Mutations at the interface of an antibody Fv with ribosomal protein uS8

The target is bacterial uS8, an RNA-binding protein of the small ribosomal subunit. The site considered here consists mainly of strands and their adjoining loops.

Target sequence: MTDPIADMLTRIRNANVVYRETVDVPASRMKRAIAQILKEEGFIRDYELVEDGKQGIIRLHLKYGPNRERVISGLKRISRPGLRVYAGYEELPRVLGGLGIAVLSTSKGIMTEKRARQEHIGGEVLCYVW

Starting antibody Fv: VH: EVQLVESGGGLVQPGGSLRLSCAASGFTLEKYYMHWVRQAPGKGLEWVASIDPILEMTSYADSVKGRFTISADTSKNTAYLQMNSLRAEDTAVYYCARGKEAIFSTNLAAEYWGQGTLVTVSS VL: DIQMTQSPSSLSASVGDRVTITCRASQSNPNDVAWYQQKPGKAPKLLIYSASTLASGVPSRFSGSRSGTDFTLTISSLQPEDFATYYCQQGNVVTLRATFGQGTKVEIK

Predicted complex (target, then binder):
Amino acid sequence: MTDPIADMLTRIRNANVVYRETVDVPASRMKRAIAQILKEEGFIRDYELVEDGKQGIIRLHLKYGPNRERVISGLKRISRPGLRVYAGYEELPRVLGGLGIAVLSTSKGIMTEKRARQEHIGGEVLCYVW
Amino acid sequence: EVQLVESGGGLVQPGGSLRLSCAASGFTLEKYYMHWVRQAPGKGLEWVASIDPILEMTSYADSVKGRFTISADTSKNTAYLQMNSLRAEDTAVYYCARGKEAIFSTNLAAEYWGQGTLVTVSS
Amino acid sequence: DIQMTQSPSSLSASVGDRVTITCRASQSNPNDVAWYQQKPGKAPKLLIYSASTLASGVPSRFSGSRSGTDFTLTISSLQPEDFATYYCQQGNVVTLRATFGQGTKVEIK
């Protein structure tokens, strides 16, 4: 696997377009941090760790509106192992004017661009969700 | 077949305004990065502006920021460049270019280009 | 913005020659780079994107590579239709900002 974050986002996208209740991804510290942000920002209902005798599985519980509206409209991988993408504090992106989020890896941890703006720090832009 | 056709160029006095249009066919403009790139006579390429229509994000070269506005009308499948407070140094051929599909791509490479439209800013 | 310093500004070569053009990024963590060919009176044509990926329909004699902040376009055996001006372009997908190198004119020796 050359881009585990891209793999996570692709699994979520595929499950979301067919209205699955859950999607499983191989666990990692970074993927757990991303899942936590998705939960806190209201893009997923919840997530849980499932033991599989190896690194574990993150089970994400996907969220839909009452009329089968997809809460996640899209996900996009930005920084990739072959080409890392950074934004300074003054250049932090604003996805859909703030209705979406950008997820960053910073010196203070994994956070949204909104929190990074409040903390006056930049970092590696991992993905967009909207 | 992908096509981009620019229009709206012409002669304008300094301080004037023009609106360039880029009519797209053969693809859904909303899905792609769109760019304006200009080339002064005998000079190299200069990036002017870009738009991601899906995520509603725009950006501008410092030389045009505050004077030019890029936009897209997805119902007309057309991109625009509104150019205000024009200066002699804005004289150039202006190209409209289609980037890659925005939802999947992480690069700004321009795959398809129009033929260009000439803007001349002269007293 | 990242500046792209392209070299040489021009070169003379014969058909069959190996031609190398370099762009150097002004920052240690450069953005994605593309290469374009432009003939007089024509719009640019994409050759390479993502530093080394050949665009559709581009002959395999064109190749791109990266070493640190240096990006290289190579034409392994120059053909008559390759006499043109070449530009590198960097772009940041987060800021939506791009810059072009100054161009390299490849002329018949």

All structures and outcomes below are computed predictions, plausible but untested by experiment. Residues are numbered sequentially along each chain, not by an antibody scheme.

In the starting complex, the heavy chain covers target Ile78, Val95, Leu96, Tyr128 and Trp130 and hydrogen-bonds to target Lys76. The light chain lies against target Leu83, Val85, Tyr86, Glu91, Pro93 and Val125. Each design is made from, and compared with, the best so far, called the template.

1. Mutating heavy-chain isoleucine 54 to threonine and leucine 55 to isoleucine is predicted to improve binding. In CDR-H2, Ile54 rests against target Trp130, whereas the smaller, polar Thr54 engages it through a backbone hydrogen bond. Ile55 keeps the leucine's packing against target Val95, Tyr128 and Trp130 and its main-chain pairing with target Leu96. Either the new bond or the fit of a β-branched side chain could be responsible. Both mutations enter the template.

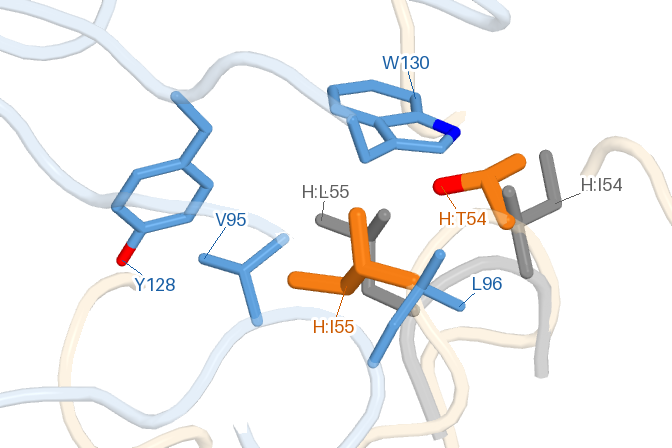
Heavy-chain isoleucine 54 to threonine and leucine 55 to isoleucine, with old side chains gray, new ones orange, and target Val95, Leu96, Tyr128 and Trp130 blue. In every panel, a dashed line is a polar contact in that particular model; the text follows the consensus of the predictions, so the two can differ.

2. With heavy-chain aspartate 52 to isoleucine, alanine 102 to serine and threonine 106 to leucine, predicted affinity is much lower. In the template, Asp52 grazes target Lys76, while in CDR-H3 Ala102 makes a backbone hydrogen bond to that lysine and Thr106 contacts target Ile78. The mutant cannot be placed reliably. Removing a negative charge near the lysine may be costly, but the mutations' effects are not separated.

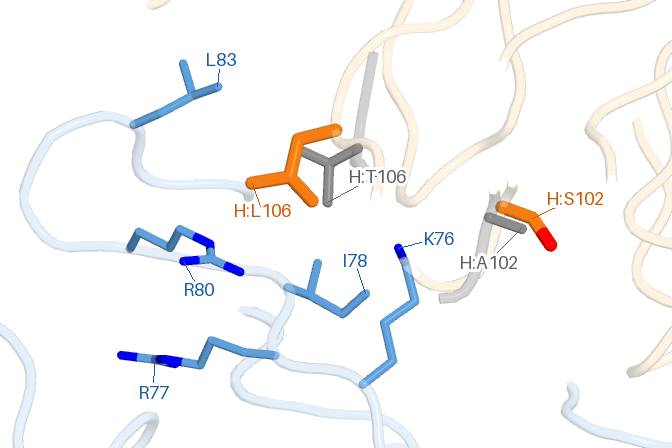
Heavy-chain alanine 102 to serine and threonine 106 to leucine, near target Lys76, Ile78 and Leu83.

3. Combining heavy-chain isoleucine 103 to tyrosine with light-chain valine 94 to phenylalanine is predicted to impair binding severely. Ile103 in CDR-H3 lies against target Trp130, and Val94 in CDR-L3 against target Pro93 and Val125. Both become bulkier aromatics, and with no dependable model of the complex, this design alone cannot apportion the loss.

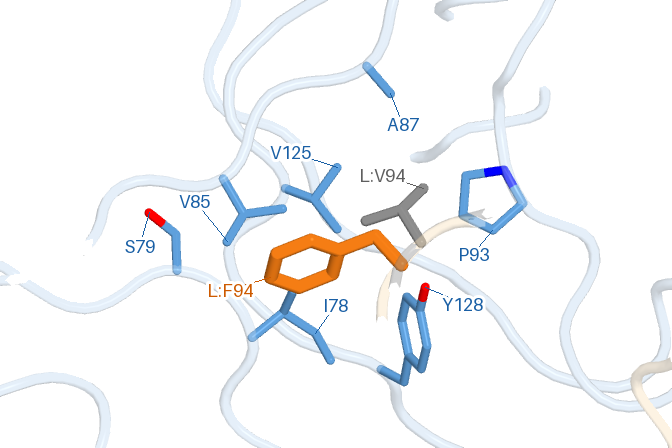
Light-chain valine 94 to phenylalanine, overlaid on the template pose beside target Val85, Pro93 and Val125.

4. Heavy-chain isoleucine 55 to valine and alanine 102 to leucine, with light-chain threonine 95 to arginine, give a far lower predicted affinity. These mutations shorten the side chain facing target Val95, Tyr128 and Trp130, add bulk near target Lys76, and replace the threonine touching target Glu91. Arginine could in principle pair with that glutamate, but the mutant's placement is too uncertain to show it.

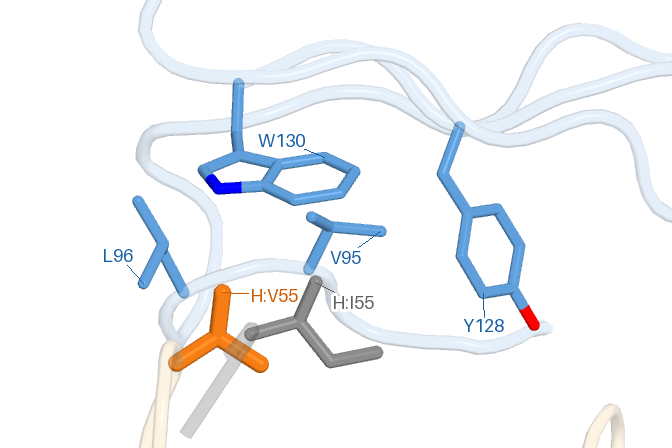
Heavy-chain isoleucine 55 to valine, overlaid on the template pose with target Val95, Leu96, Tyr128 and Trp130.

5. On its own, light-chain valine 94 to phenylalanine is predicted to impair binding greatly. The valine's contacts with target Pro93 and Val125 give way to an ill-defined complex, suggesting that the space suits a compact side chain better than a ring. This mutation could by itself account for design 3.

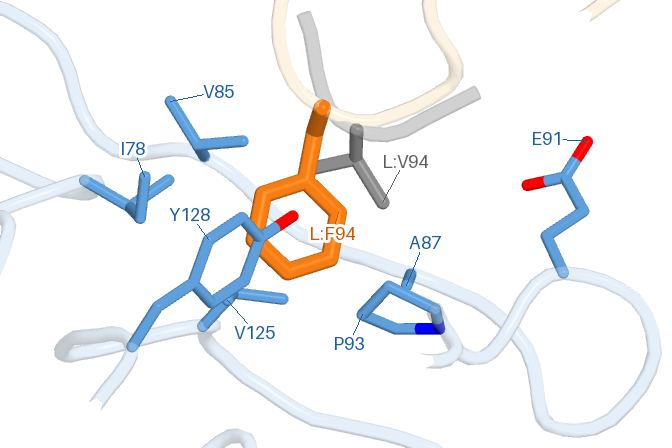
Light-chain valine 94 to phenylalanine, set in the template pose among target Glu91, Pro93 and Val125.

6. Mutating only heavy-chain isoleucine 103 to phenylalanine makes predicted affinity much lower. The isoleucine packs against target Trp130, whereas the mutant has no trustworthy orientation. Hydrophobicity alone is apparently insufficient here, although the contacts do not reveal why.

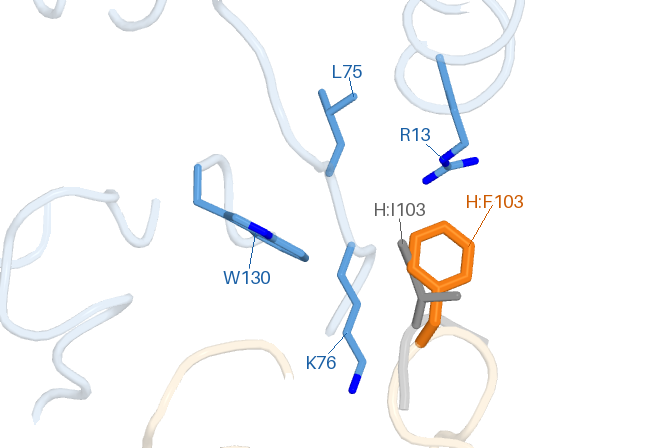
Heavy-chain isoleucine 103 to phenylalanine, with target Arg13, Leu75, Lys76 and Trp130.

7. Heavy-chain serine 105 to arginine is predicted to impair binding. This CDR-H3 position makes a backbone hydrogen bond to target Lys76 with either residue, so the contacts leave the loss unexplained. The arginine gains no partner, and its positive charge may be unwelcome near the lysine.

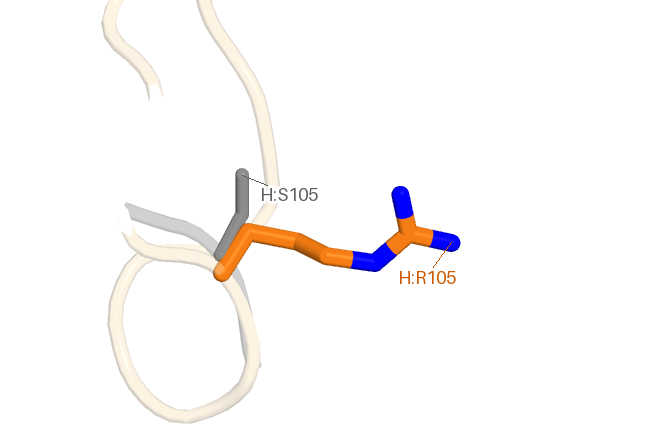
Heavy-chain serine 105 to arginine, with no target residue near enough to draw.

8. For light-chain aspartate 32 to asparagine and valine 94 to tyrosine, predicted affinity is far lower. Asp32 in CDR-L1 only brushes target Leu83, while Val94 sits against target Pro93 and Val125. No reliable complex emerges. The result fits poor tolerance of a ring at position 94, though removing the aspartate's charge may also matter.

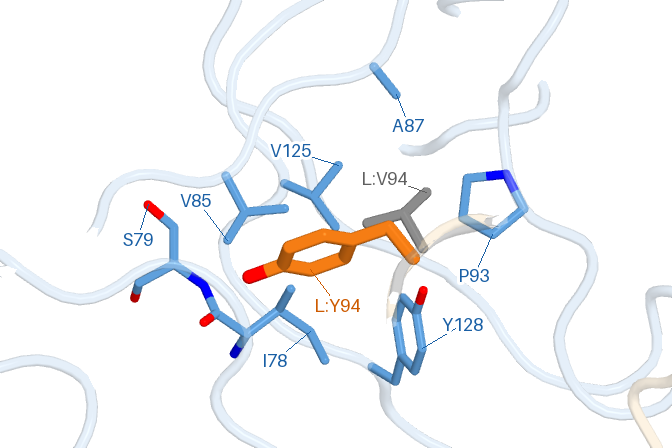
Light-chain valine 94 to tyrosine, superposed on the template pose near target Val85, Pro93 and Val125.

9. Pairing heavy-chain tyrosine 33 to glycine with light-chain threonine 95 to arginine is predicted to impair binding sharply. Glycine removes the CDR-H1 side chain that hydrogen-bonds to target Lys76, and arginine replaces a short residue resting on target Glu91. The resulting arrangement is uncertain, and either mutation could be the cause.

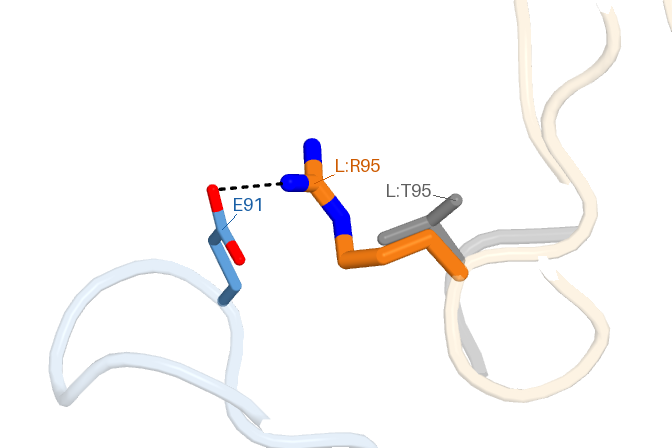
Light-chain threonine 95 to arginine, beside target Glu91.

10. When heavy-chain isoleucine 55 to valine accompanies light-chain valine 94 to phenylalanine, predicted affinity is much lower. The mutations alter residues that pack around target Trp130 and Val125, respectively, and the Fv finds no convincing position. Since the phenylalanine is damaging alone, little can be concluded about Val55.

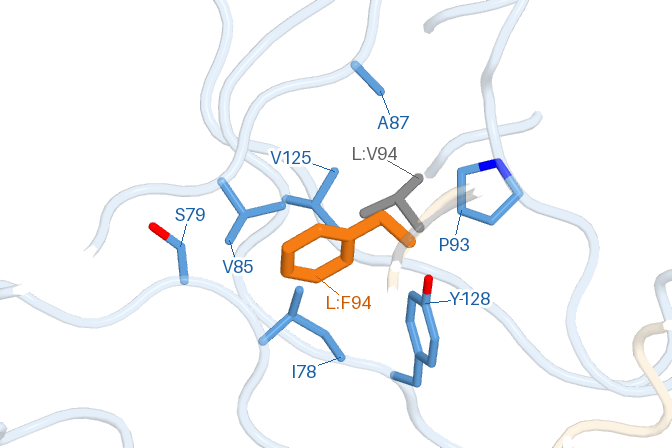
Light-chain valine 94 to phenylalanine, laid onto the template pose with target Ile78, Pro93 and Val125.

11. Light-chain asparagine 92 to arginine is predicted to improve binding greatly. Asn92 in CDR-L3 has no persistent target contact, but Arg92 forms a salt bridge with target Glu91 and a hydrogen bond to the backbone of target Tyr86. Its length and charged guanidinium group probably let it engage partners beyond the asparagine's reach, outweighing the loss of packing between light-chain Val94 and target Pro93. This design becomes the template.

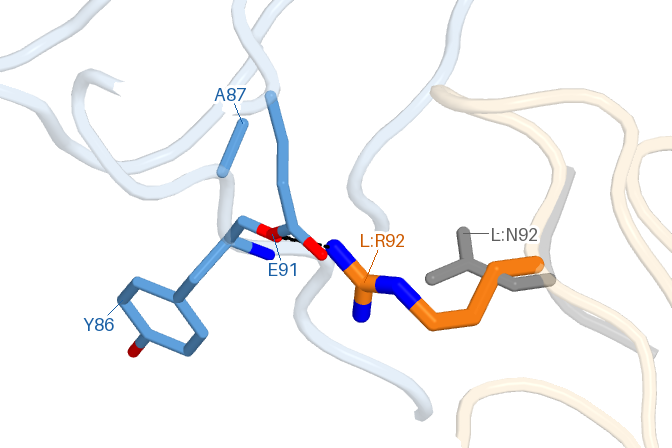
Light-chain asparagine 92 to arginine, with target Tyr86, Ala87 and Glu91.

12. Heavy-chain isoleucine 55 to proline and isoleucine 103 to valine leave predicted affinity far lower. Pro55 still covers the hydrophobic patch but loses the main-chain bond to target Leu96, plausibly because proline has no amide hydrogen. Val103 exchanges contact with target Trp130 for a backbone hydrogen bond to target Arg80. Elsewhere, heavy-chain Tyr33 releases target Lys76, heavy-chain Glu56 leaves target Leu96, heavy-chain Thr54 switches its bond from target Trp130 to Lys76, and heavy-chain Thr106 meets target Val85. Together, these changes suggest that the heavy-chain loops shift on the site.

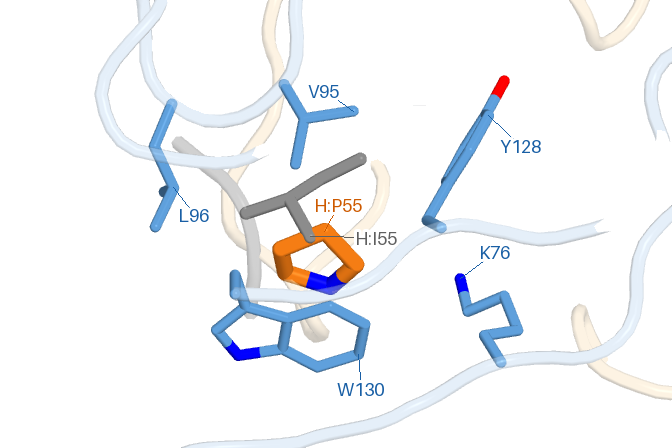
Heavy-chain isoleucine 55 to proline, among target Val95, Leu96, Tyr128 and Trp130.

13. Mutating heavy-chain aspartate 52 to leucine and glutamate 56 to threonine is predicted to impair binding severely. In the current template, Asp52 forms a salt bridge with target Lys76, and Glu56 lies against target Leu96. The mutant cannot be positioned with confidence. As in design 2, losing the acid beside the lysine is a plausible but unisolated cause.

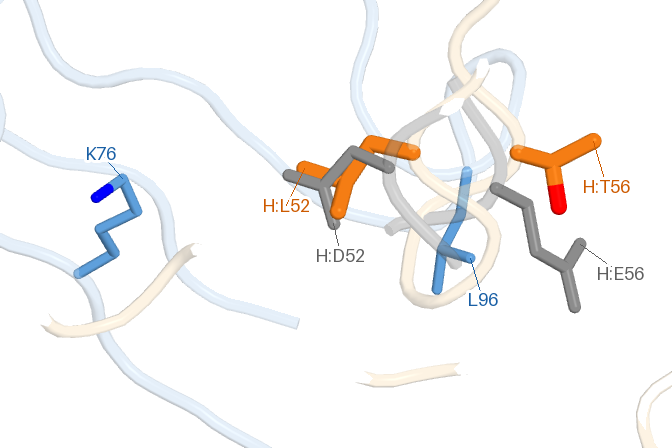
Heavy-chain aspartate 52 to leucine and glutamate 56 to threonine, with target Lys76 and Leu96.

14. With heavy-chain tyrosine 33 to leucine and isoleucine 103 to aspartate, predicted affinity is much lower. Leucine cannot reproduce the tyrosine's hydrogen bond to target Lys76, and aspartate puts a charge where a nonpolar group meets target Trp130. Both could contribute, but there is no dependable structure to consult.

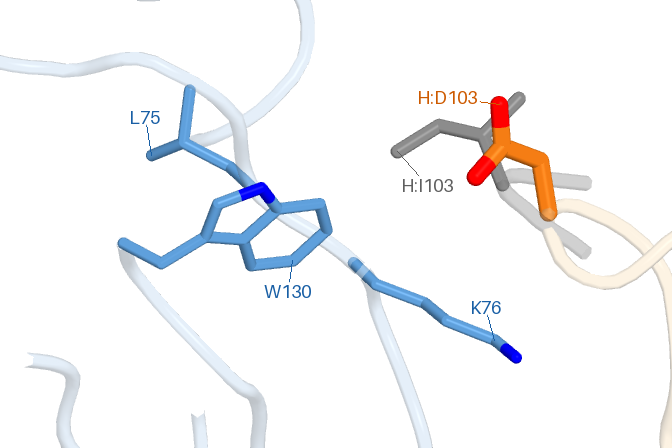
Heavy-chain isoleucine 103 to aspartate, near target Leu75, Lys76 and Trp130.

15. Heavy-chain isoleucine 55 to histidine and alanine 102 to tryptophan are together predicted to impair binding greatly. A polar ring replaces the aliphatic group facing target Val95, Tyr128 and Trp130, and a large indole replaces a methyl near target Lys76. The complex is poorly defined, so mismatched polarity and crowding remain conjectures.

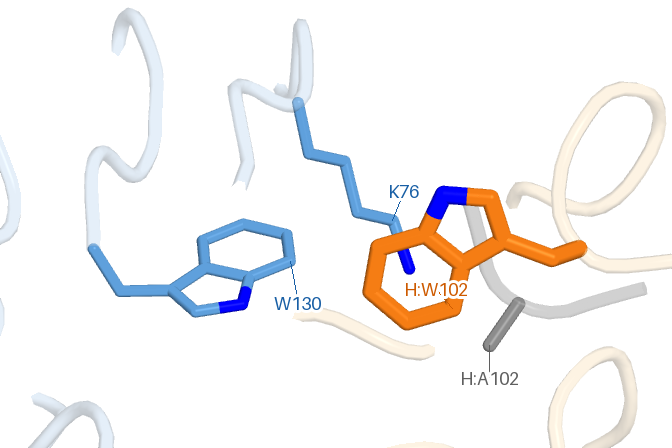
Heavy-chain alanine 102 to tryptophan, overlaid on the template pose beside target Lys76 and Trp130.

16. For heavy-chain isoleucine 103 to tyrosine, with light-chain asparagine 31 to aspartate and alanine 51 to valine, predicted affinity is higher. Tyr103 retains contact with target Trp130, adds packing against target Arg13, Gly74 and Leu75, and hydrogen-bonds to Arg13 and the Leu75 backbone. Light-chain Asp31 settles against target Val85, which the asparagine only skims, while position 51 makes no lasting contact before or after. The tyrosine's hydroxyl may explain the contrast with phenylalanine in design 6, but the template differs and no mutation is isolated. All three are carried forward.

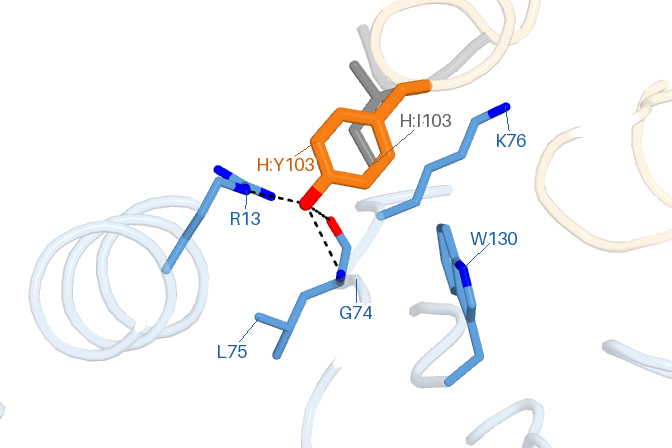
Heavy-chain isoleucine 103 to tyrosine, with target Arg13, Gly74, Leu75 and Trp130.

17. Heavy-chain alanine 102 to glutamate is predicted to impair binding strongly. The backbone hydrogen bond to target Lys76 persists, but no salt bridge appears. Heavy-chain Tyr103 loses its contact with target Gly74 and its bond to the target Leu75 backbone, and heavy-chain Thr54 trades its bond to target Trp130 for simple packing. The longer, charged side chain seems to disturb nearby interactions without adding its own.

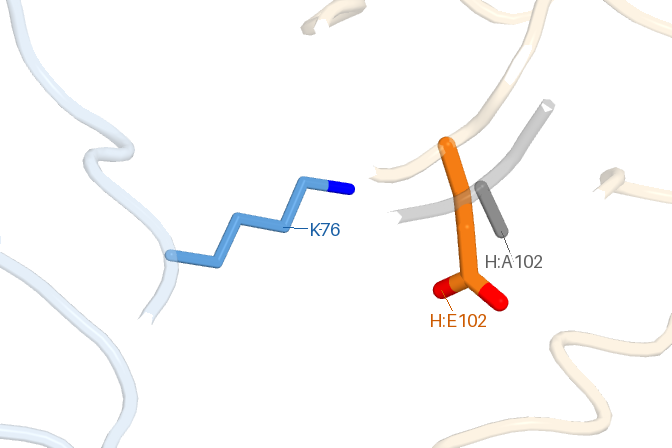
Heavy-chain alanine 102 to glutamate, beside target Lys76.

Design 16 is the best overall, with a much higher predicted affinity than the starting Fv. It carries heavy-chain Thr54, Ile55 and Tyr103 and light-chain Asp31, Val51 and Arg92, and its interface is modelled with confidence.

Final sequence: VH: EVQLVESGGGLVQPGGSLRLSCAASGFTLEKYYMHWVRQAPGKGLEWVASIDPTIEMTSYADSVKGRFTISADTSKNTAYLQMNSLRAEDTAVYYCARGKEAYFSTNLAAEYWGQGTLVTVSS VL: DIQMTQSPSSLSASVGDRVTITCRASQSNPDDVAWYQQKPGKAPKLLIYSVSTLASGVPSRFSGSRSGTDFTLTISSLQPEDFATYYCQQGRVVTLRATFGQGTKVEIK

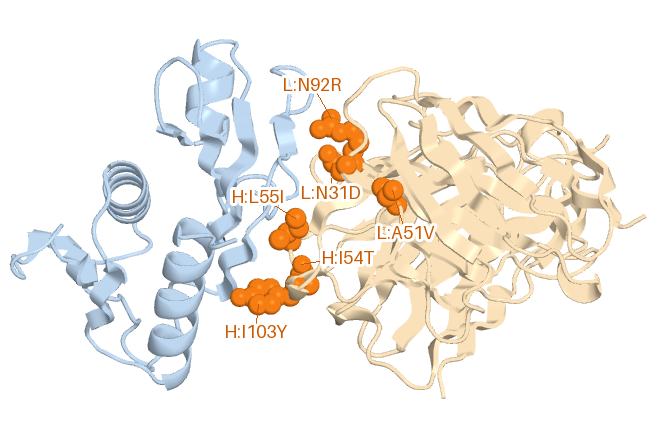
The whole final complex, with the target pale blue, the Fv pale orange and the mutated side chains as orange spheres.

The predictions favor a binder that combines closely fitted hydrophobic packing with specific polar contacts. The clearest gain comes from a long, positive side chain, arginine, at light-chain position 92, reaching target Glu91 and the Tyr86 backbone. Light-chain position 94 suits a compact valine against target Val125. On the heavy chain, the favored design has threonine at 54 and an aliphatic residue at 55 that covers target Val95, Tyr128 and Trp130 while pairing with the Leu96 backbone. Its tyrosine at 103 offers both a ring and a hydroxyl toward target Arg13 and Leu75. Heavy-chain Tyr33, Asp52, Ala102 and Ser105 appear worth preserving around target Lys76.

The predictions argue against aromatic rings at light-chain position 94, and against glutamate at 102, phenylalanine at 103 and arginine at 105 in the heavy chain. Proline at heavy-chain position 55 and removal of the polar partners of target Lys76 also look unfavorable, although that evidence comes only from combined mutations.